# Shaping a minibinder against a DUF4829 protein

The target is a DUF4829 domain-containing protein from Bacillales, possibly a single domain of it. Its site is a largely helical surface where nonpolar patches lie beside polar loops and charged side chains.

Target sequence: MSFINGLMVTEPKQAVELWILGVNNRSGGVQYAMLSPELRKQSRSKFEETRWITGQSSPSVSNFRFTKVEKLSESKMRYTINYDLWASYGDFGGGEKSIIVEKNLEPFKEYWFISSITTEYNPWEAFTPAETVKN

Starting 64-residue minibinder: MPSREEIPRRLQRAMREEQRRLSDYAAANADDDDDDDDDDDDVIEEFVEREAALARRYLRLMNQ

In silico complex, binder last:
């Protein structure tokens, strides 16, 4: 069930922004809420393993920036985001994720959700449950 | 009436509280039975929806 104290996610970028907010707060719940049903099913056991608290305190992902937007179709967008890996004791470089969002096309239930998160490998990041890591 | 700056802070606190409740529930049920109880799924989904709703409200305020 998707009753939300607010509007459904009606803009594709907002789905990514909410997911980023979830990541920044280490909130598995917010991250999970943005995922397609299929991606939710695929990643559920990993969210449970983290007790719904994801990532790590240090180094942490920060300073997310949208660096590329591609319209794949009227119902499908790809966002490339870059970010820093930061800790008080050093700079650990940065990373990149490619996020695909799709539009649910059911009449009167149109909203955007994340169907794929692909992340470039780096040795310092604690990846979240829904990510596919590329080497 | 809460100030303009206080509303986003209250939303952030509420989001952290929901996150903690979800995490505490999951931890208490980490060795759950193999019965895949539908009631447990409903509870998780309710926590997820509450936190996501707060996050959406927060994001909308910060984008104004």
């Amino acid at each position: 069930m998707s009753f939300i104290n607010g509007l459904m996610v009606t803009e594709p970028k907002q789905a990514v922004e909410l997911w980023i907010l979830g990541v920044n707060n280490r909130s598995g719940g917010v991250q999970y809420a943005m995922l397609s049903p299929e991606l939710r099913k695929q990643s559920r056991s990993k969210f449970e393993e983290t007790r719904w608290i994801t990532g790590q305190s240090s180094p942490s992902v920060s300073n997310f920036r949208f660096t590329k937007v591609e319209k794949l179709s009227e119902s499908k967008m790809r966002y490339t985001i870059n970010y820093d890996l930061w800790a008080s004791y050093g700079d650990f470089g940065g990373g990149e994720k490619s996020i695909i969002v799709e539009k649910n096309l059911e009449p009167f239930k149109e909203y955007w959700f994340i169907s794929s998160i692909t992340t470039e490998y780096n040795p310092w990041e604690a990846f979240t449950p829904a990510e596919t890591v590329k080497n | 009436m809460p100030s303009r700056e206080e509303i986003p802070r209250r939303l952030q606190r509420a989001m952290r509280e929901e996150q903690r409740r979800l995490s505490d529930y999951a931890a208490a049920n980490a060795d759950d039975d193999d019965d895949d109880d539908d009631d447990d799924d409903d509870v998780i989904e309710e926590f997820v929806e509450r936190e996501a709703a707060l996050a959406r409200r927060y994001l909308r305020l910060m984008n104004q």

The binder's first helix runs past target Asn25 to Ser27 and the loop from Arg51 to Ile53. Its second helix covers target Leu18, Leu21, Gly29, Val30 and Tyr32 and reaches Arg44. All structures and binding outcomes here are computed, not measured. Each round modifies the parent, the best design so far.

## Round 1: V48L + E49Y

What comes of enlarging two neighbors in the second helix?

With V48L + E49Y, predicted affinity falls, and the parent stays. Leu48 keeps target Gly29 and Tyr32 but trades Ala33 for Ile4 and Trp52, while Tyr49 settles against target Phe3. Binder Ile44 loses target Arg44, so the added bulk may shift the helix.

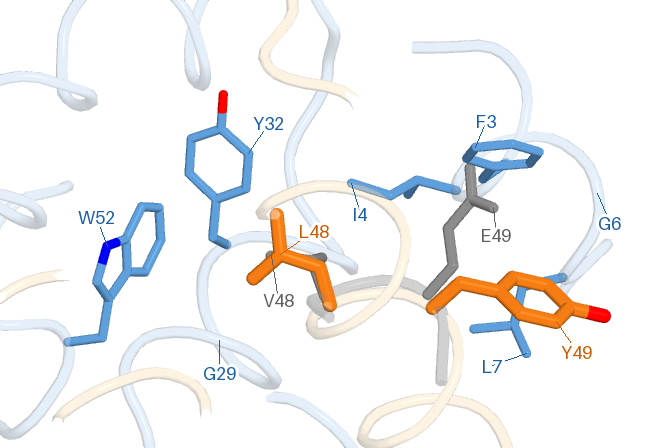
V48L + E49Y near target Phe3, Tyr32 and Trp52, with old side chains gray, new ones orange and target residues blue. Only one of the repeated predictions is pictured each time, with dashes for its possible hydrogen bonds; the text counts only contacts that most of the models share.

## Round 2: Q12L + R56A

How does the binder fare with two polar side chains made nonpolar?

Q12L + R56A scores above the parent and replaces it. Leu12 grazes target Asn25, where glutamine had no stable contact, and Ala56 meets target Leu18 as arginine did. Binder Arg16 gains a hydrogen bond to target Asn25. Removing a charge beside a leucine may help, but neither change is tested alone.

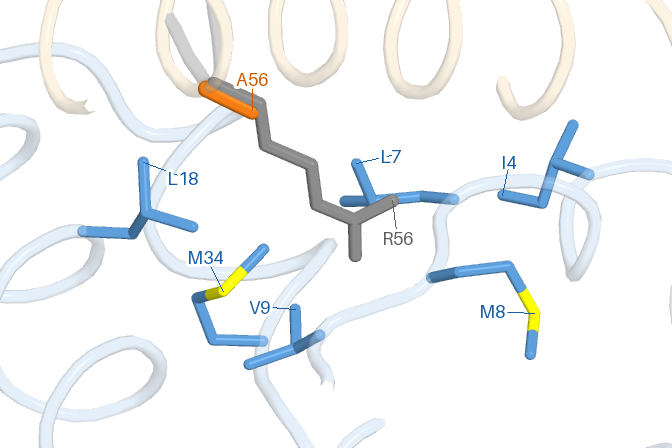
R56A near target Leu7, Met8 and Leu18.

## Round 3: A26K + E46V

What happens when a lysine arrives and a glutamate leaves?

A26K + E46V brings a predicted loss and is dropped. Alanine touched target Arg51; Lys26 adds target Trp52 and a salt bridge to Glu48. Position 46 stays off the interface. Binder Asp40 now sits near target Glu48, and that repulsion may offset the bridge.

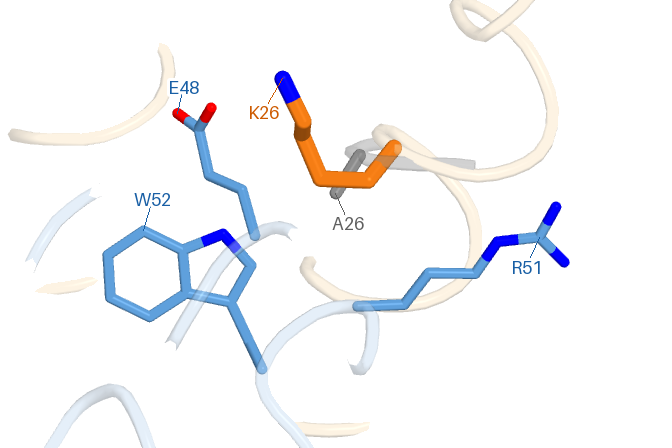
A26K beside target Glu48, Arg51 and Trp52.

## Round 4: M15L + Q19L + A53S

What do two leucines and a serine do?

M15L + Q19L + A53S scores far below the parent and is discarded. Binder Met15 and Gln19 lay against target Asn25 and Ser27, respectively, and Ala53 skimmed target Leu7. The variant cannot be placed reliably, so contacts give no explanation, though leucine may suit that polar stretch poorly.

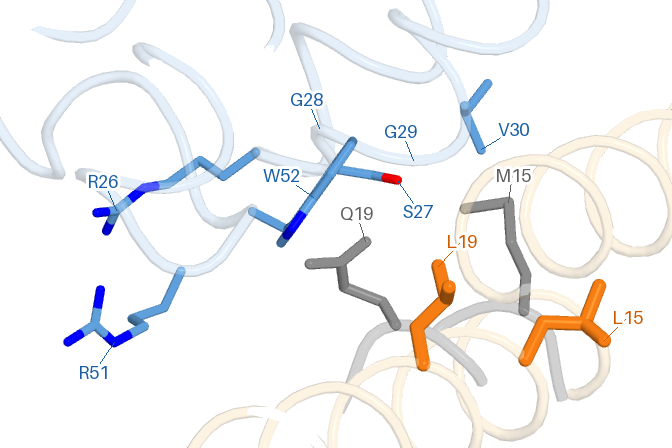
M15L + Q19L overlaid on the parent's pose, near target Ser27, Val30 and Trp52.

## Round 5: R16K + L59I

Do two conservative swaps matter?

R16K + L59I leaves predicted binding about the same, so the parent stays. Lys16 loses arginine's hydrogen bond to target Asn25. Ile59 keeps target Glu17 and Leu18 and adds Leu21, while binder Asn63 bonds to target Glu17. These shifts may cancel.

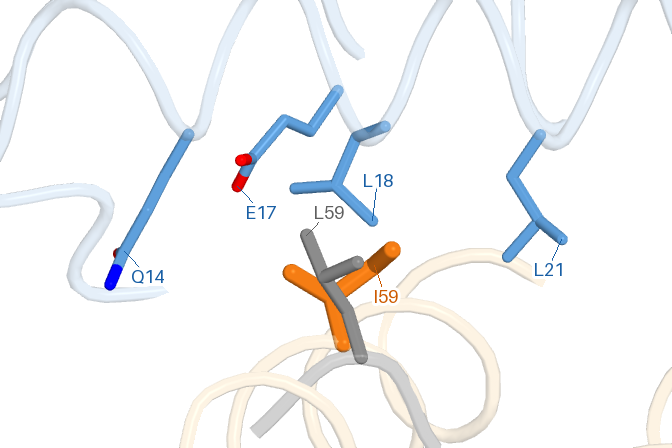
L59I among target Glu17, Leu18 and Leu21.

## Round 6: R16M + E45Q + E49F

What follows from removing three charges?

R16M + E45Q + E49F scores level with the parent and is not kept. Met16 gives up the hydrogen bond to target Asn25, and position 45 remains marginal. Phe49 exchanges a bond to the target's Ile4 backbone for packing against Phe3, Gly6 and Leu7. Binder Gln19 gains bonds to the target backbone, possibly compensating.

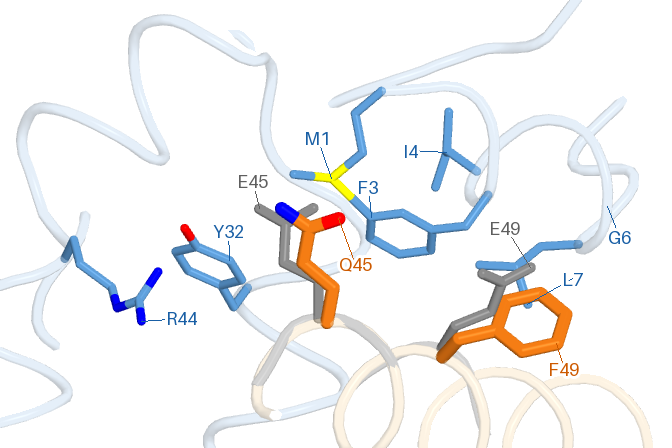
E45Q + E49F near target Phe3, Ile4 and Leu7.

## Round 7: Q19M + N63D

How do methionine and aspartate compare with two amides?

Predicted binding is far weaker with Q19M + N63D, and the parent stays. Binder Gln19 rested on target Ser27, while Asn63 hardly reached target Glu17. No dependable pose emerges. As in round 4, position 19 turns nonpolar, which suggests it needs a polar group, although both rounds include other changes.

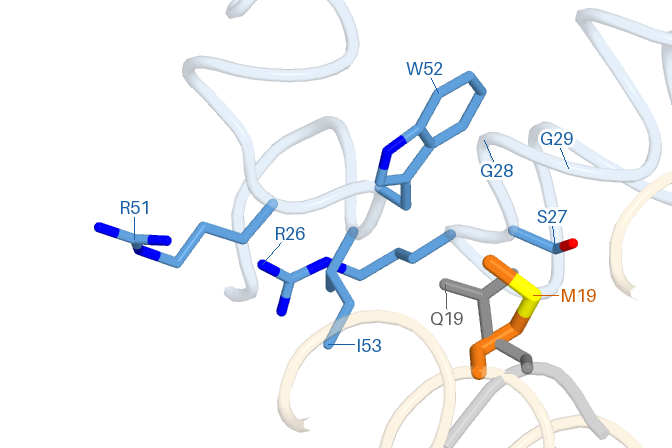
Q19M near target Ser27, Gly28 and Trp52.

## Round 8: Q19N + N29R + V48I

What about a shorter amide, an arginine and an isoleucine?

Predicted affinity rises with Q19N + N29R + V48I, which becomes the parent. Asn19 keeps target Ser27 and hydrogen bonds to the backbone of Gly28, Gly29 and Trp52. Ile48 adds target Trp52 while retaining Ala33, which Leu48 lost. Binder Arg29 makes no lasting contact, and Glu51 moves its bonding from target Ser27 to the Gly29 and Val30 backbone. Better fit at 19 or 48 is plausible, but the credit cannot be divided.

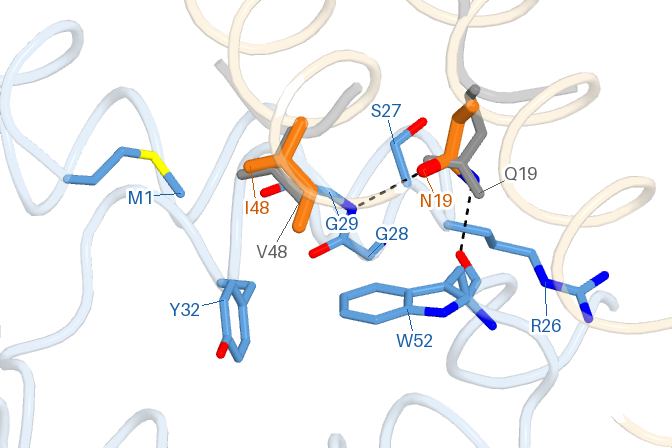
Q19N + V48I near target Gly28, Gly29, Tyr32 and Trp52.

## Round 9: E51Q + L59A

What results from neutralizing an acid and trimming a leucine?

Predicted binding is essentially unchanged by E51Q + L59A, and the parent stays. Gln51 preserves glutamate's backbone bonds and adds one to target Ser27. Leu59 covered target Gln14, Glu17 and Leu18, whereas alanine only brushes Leu18. That packing is perhaps dispensable or compensated.

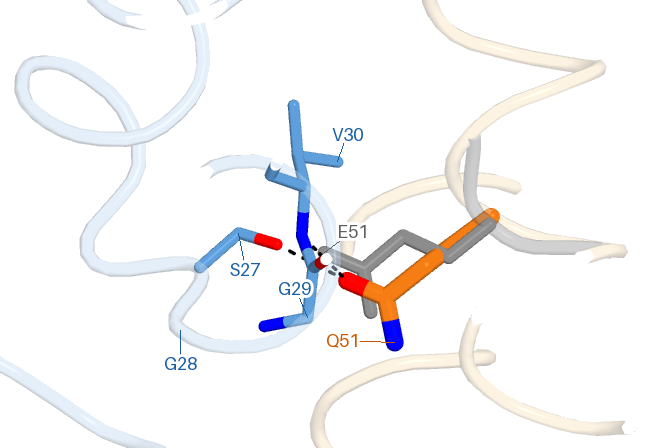
E51Q beside target Ser27, Gly29 and Val30.

## Round 10: E51Q + A55H + R60K

How does that glutamine do alongside histidine and lysine?

E51Q + A55H + R60K reduces predicted binding and is dropped. Alanine touched only target Val30; His55 also reaches target Leu21 and Asn25. Binder Met15 loses both those residues, Arg16 loses its bond to target Asn25, and Gln51 bonds to target Ser27 instead of the backbone. Position 60 makes no stable contact. Since E51Q was tolerated before, crowding by histidine seems likely.

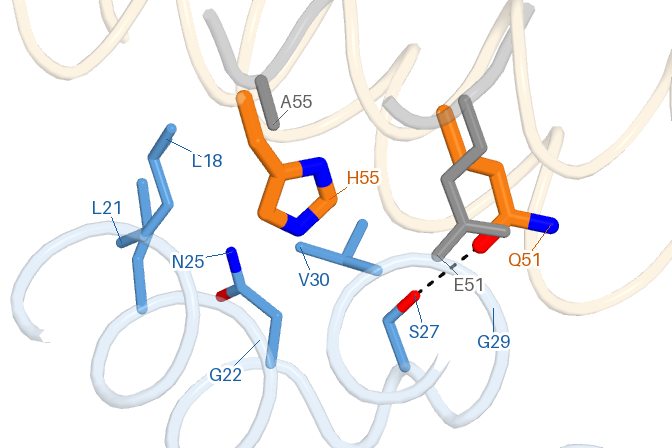
E51Q + A55H near target Leu21, Asn25, Ser27 and Val30.

## Round 11: A27S + E49I + A53S

Do two serines and an isoleucine shift the balance?

A27S + E49I + A53S yields no clear predicted gain or loss and is set aside. Ser27 of the binder loosens alanine's contact with target Arg51. Ile49 meets target Phe3 as glutamate did, and position 53 still skims target Leu7. This tolerance suggests A53S was not the main trouble in round 4.

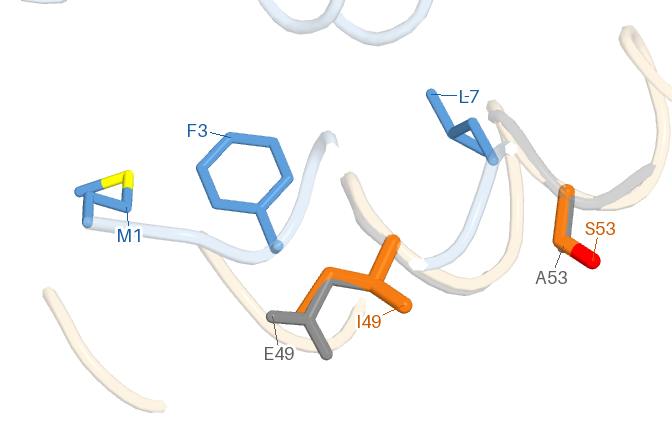
E49I + A53S near target Phe3 and Leu7.

## Round 12: E45L + A52P

What do leucine and proline do in the second helix?

E45L + A52P causes a large predicted loss and is discarded. Binder Glu45 touched target Met1 and paired with Arg44, while Ala52 sat against target Leu7. The variant has no trustworthy placement. Proline lacks the backbone NH that a helix uses and may distort it, though losing the salt bridge could also matter.

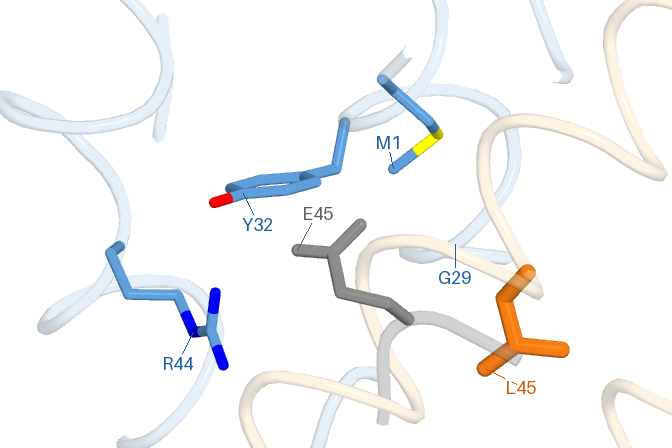
E45L overlaid on the parent's pose, near target Met1, Tyr32 and Arg44.

## Round 13: L22Q + S23H

How are glutamine and histidine received in the first helix?

L22Q + S23H scores about even with the parent, which stays. Gln22 still lies on target Trp52. His23 keeps serine's contacts with the target's Arg51 backbone and Ile53, and adds packing on Arg51. Binder Asn19 loses its bonds to target Gly28 and Gly29, so those may not be essential.

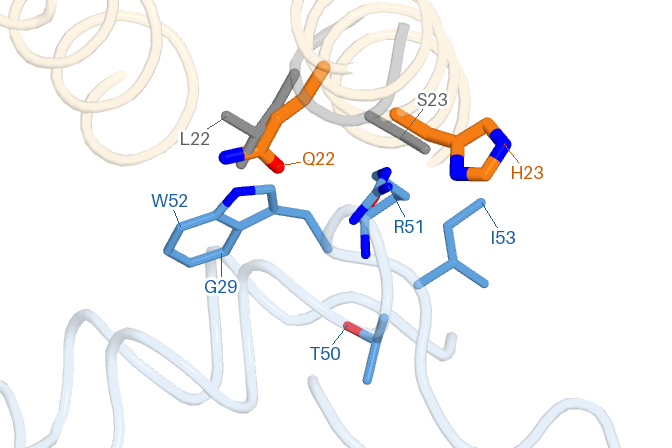
L22Q + S23H near target Arg51, Trp52 and Ile53.

## Round 14: E17D + E49I

Does replacing two glutamates make a difference?

Predicted affinity holds steady with E17D + E49I, and neither is kept. Binder position 17 remains out of contact, and Ile49 takes over the packing on target Phe3, which apparently needs no charge.

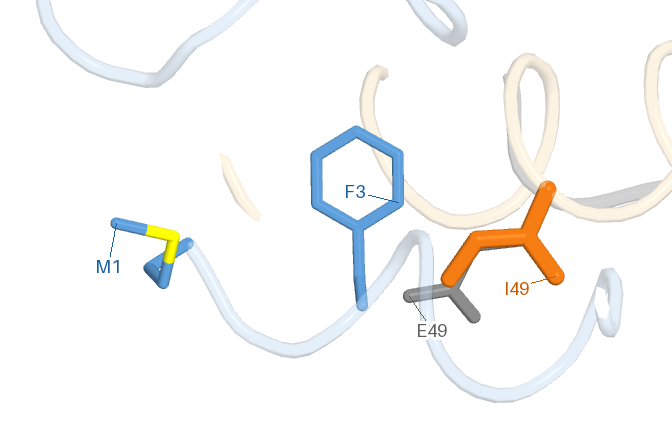
E49I beside target Met1 and Phe3.

## Round 15: E17D + S23H

What if that aspartate accompanies the histidine?

E17D + S23H leaves predicted binding much as it was, and the parent stays. Asp17 is off the interface, and His23 again keeps serine's contacts while leaning on target Arg51. Binder Asp41 nears target Glu48, a possible counterweight to the extra packing.

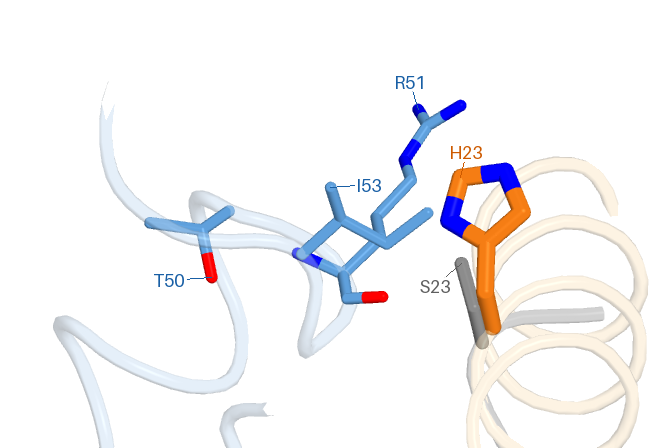
S23H near target Thr50, Arg51 and Ile53.

## Round 16: S23H + A27S

And histidine with a serine one turn away?

S23H + A27S roughly matches the parent in predicted affinity and is not adopted. His23 gains packing on target Arg51 as binder position 27 relinquishes it, perhaps an even trade.

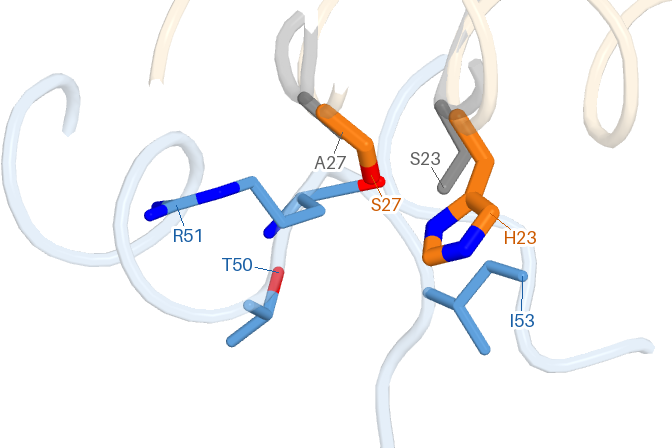
S23H + A27S beside target Arg51 and Ile53.

## Round 17: D41E + E51Q

What comes of lengthening one acid and neutralizing another?

With D41E + E51Q, predicted binding is about unchanged, and the parent stays. Glu41 maintains the salt bridge to target Arg44, and Gln51 the bonds to the target's Gly29 and Val30 backbone. An amide oxygen can accept hydrogen bonds much as a carboxylate does, which may explain the tolerance.

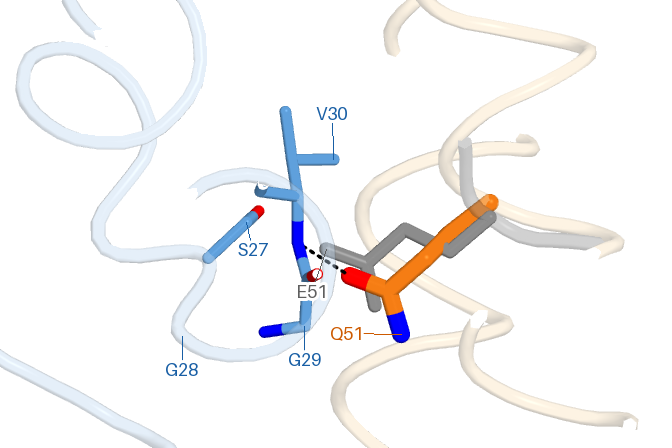
E51Q near target Gly29 and Val30.

## Round 18: R13S + E17D + A27S

What is the effect of three changes along the first helix?

R13S + E17D + A27S scores alongside the parent and is not carried forward. Binder positions 13 and 17 have no lasting contact before or after. The weakened contact between position 27 and target Arg51 again seems to cost little.

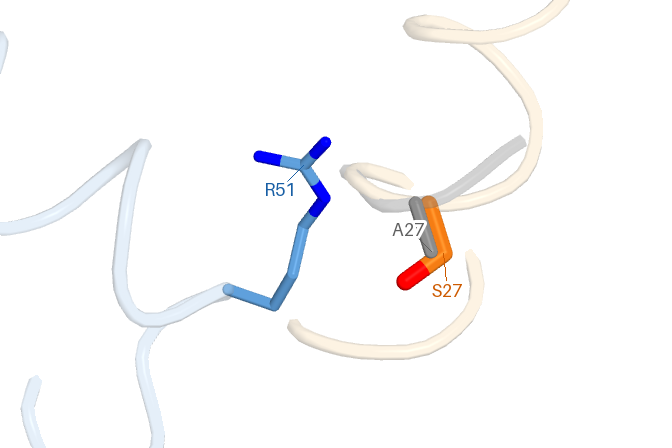
A27S beside target Arg51.

## Round 19: A26E + D41N

What happens when one helix gains an acid and the other loses one?

Predicted affinity hardly moves with A26E + D41N, so the parent stays. Alanine only grazed target Trp52; Glu26 hydrogen bonds to it and lies against target Arg51, but also approaches the like-charged Glu48. Asn41 turns the salt bridge with target Arg44 into a hydrogen bond. Binder Arg29 pairs with target Glu48 yet nears Arg44, so attractions and repulsions may balance.

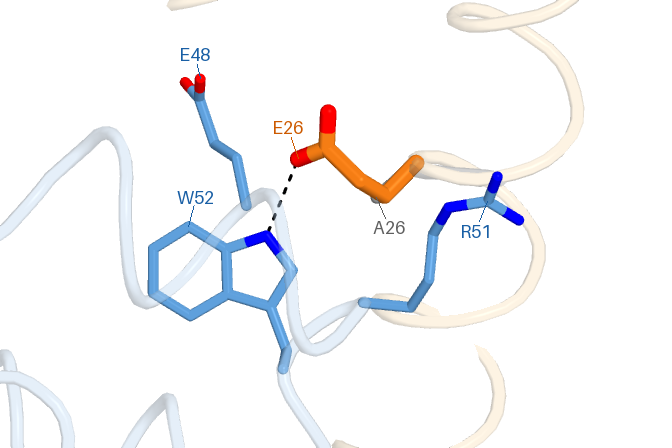
A26E near target Glu48, Arg51 and Trp52.

## The resulting design: Q12L + Q19N + N29R + V48I + R56A

The best design comes from round 8 and includes the changes from round 2. It scores above the start, and its interface is predicted with confidence.

Final sequence: MPSREEIPRRLLRAMREENRRLSDYAAARADDDDDDDDDDDDVIEEFIEREAALAARYLRLMNQ

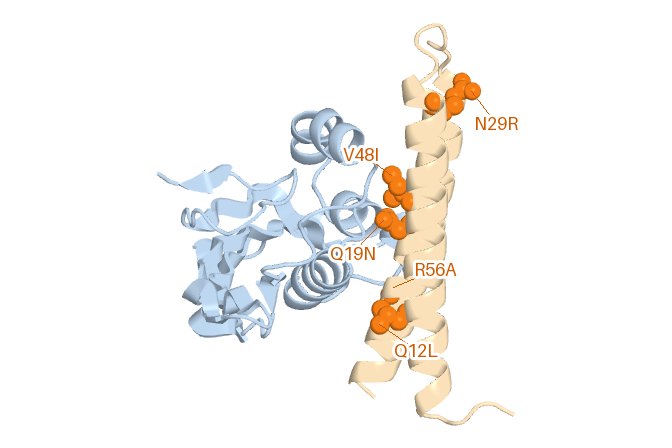
The final complex, with the target pale blue, the binder pale orange and side chains that differ from the start as orange spheres.

## What this target wants

The predictions favor a polar anchor next to closely fitted nonpolar packing. The best design has asparagine at binder position 19 and a hydrogen bond acceptor at 51, where glutamate or glutamine serves, both facing the target backbone around Gly29. Isoleucine at 48 fits against target Tyr32, Ala33 and Trp52. Binder Leu12, Met15, Arg16 and Tyr58 cover the patch around target Leu21 and Asn25, and alanine replaces arginine at 56. Small residues at 52 and 55 meet target Leu7 and Val30, while acids at 41 and 45 pair with target Arg44, though amides there are tolerated in the combinations tried.

Binder positions 16, 22, 23, 27, 49 and 59 accept alternatives, and extra contacts alone do not promise a predicted gain. The predictions disfavor designs with a nonpolar residue at 19 or proline at 52 most sharply, followed by those with histidine at 55, leucine at 48 or lysine at 26. Because every change comes with others, each of these preferences remains an inference.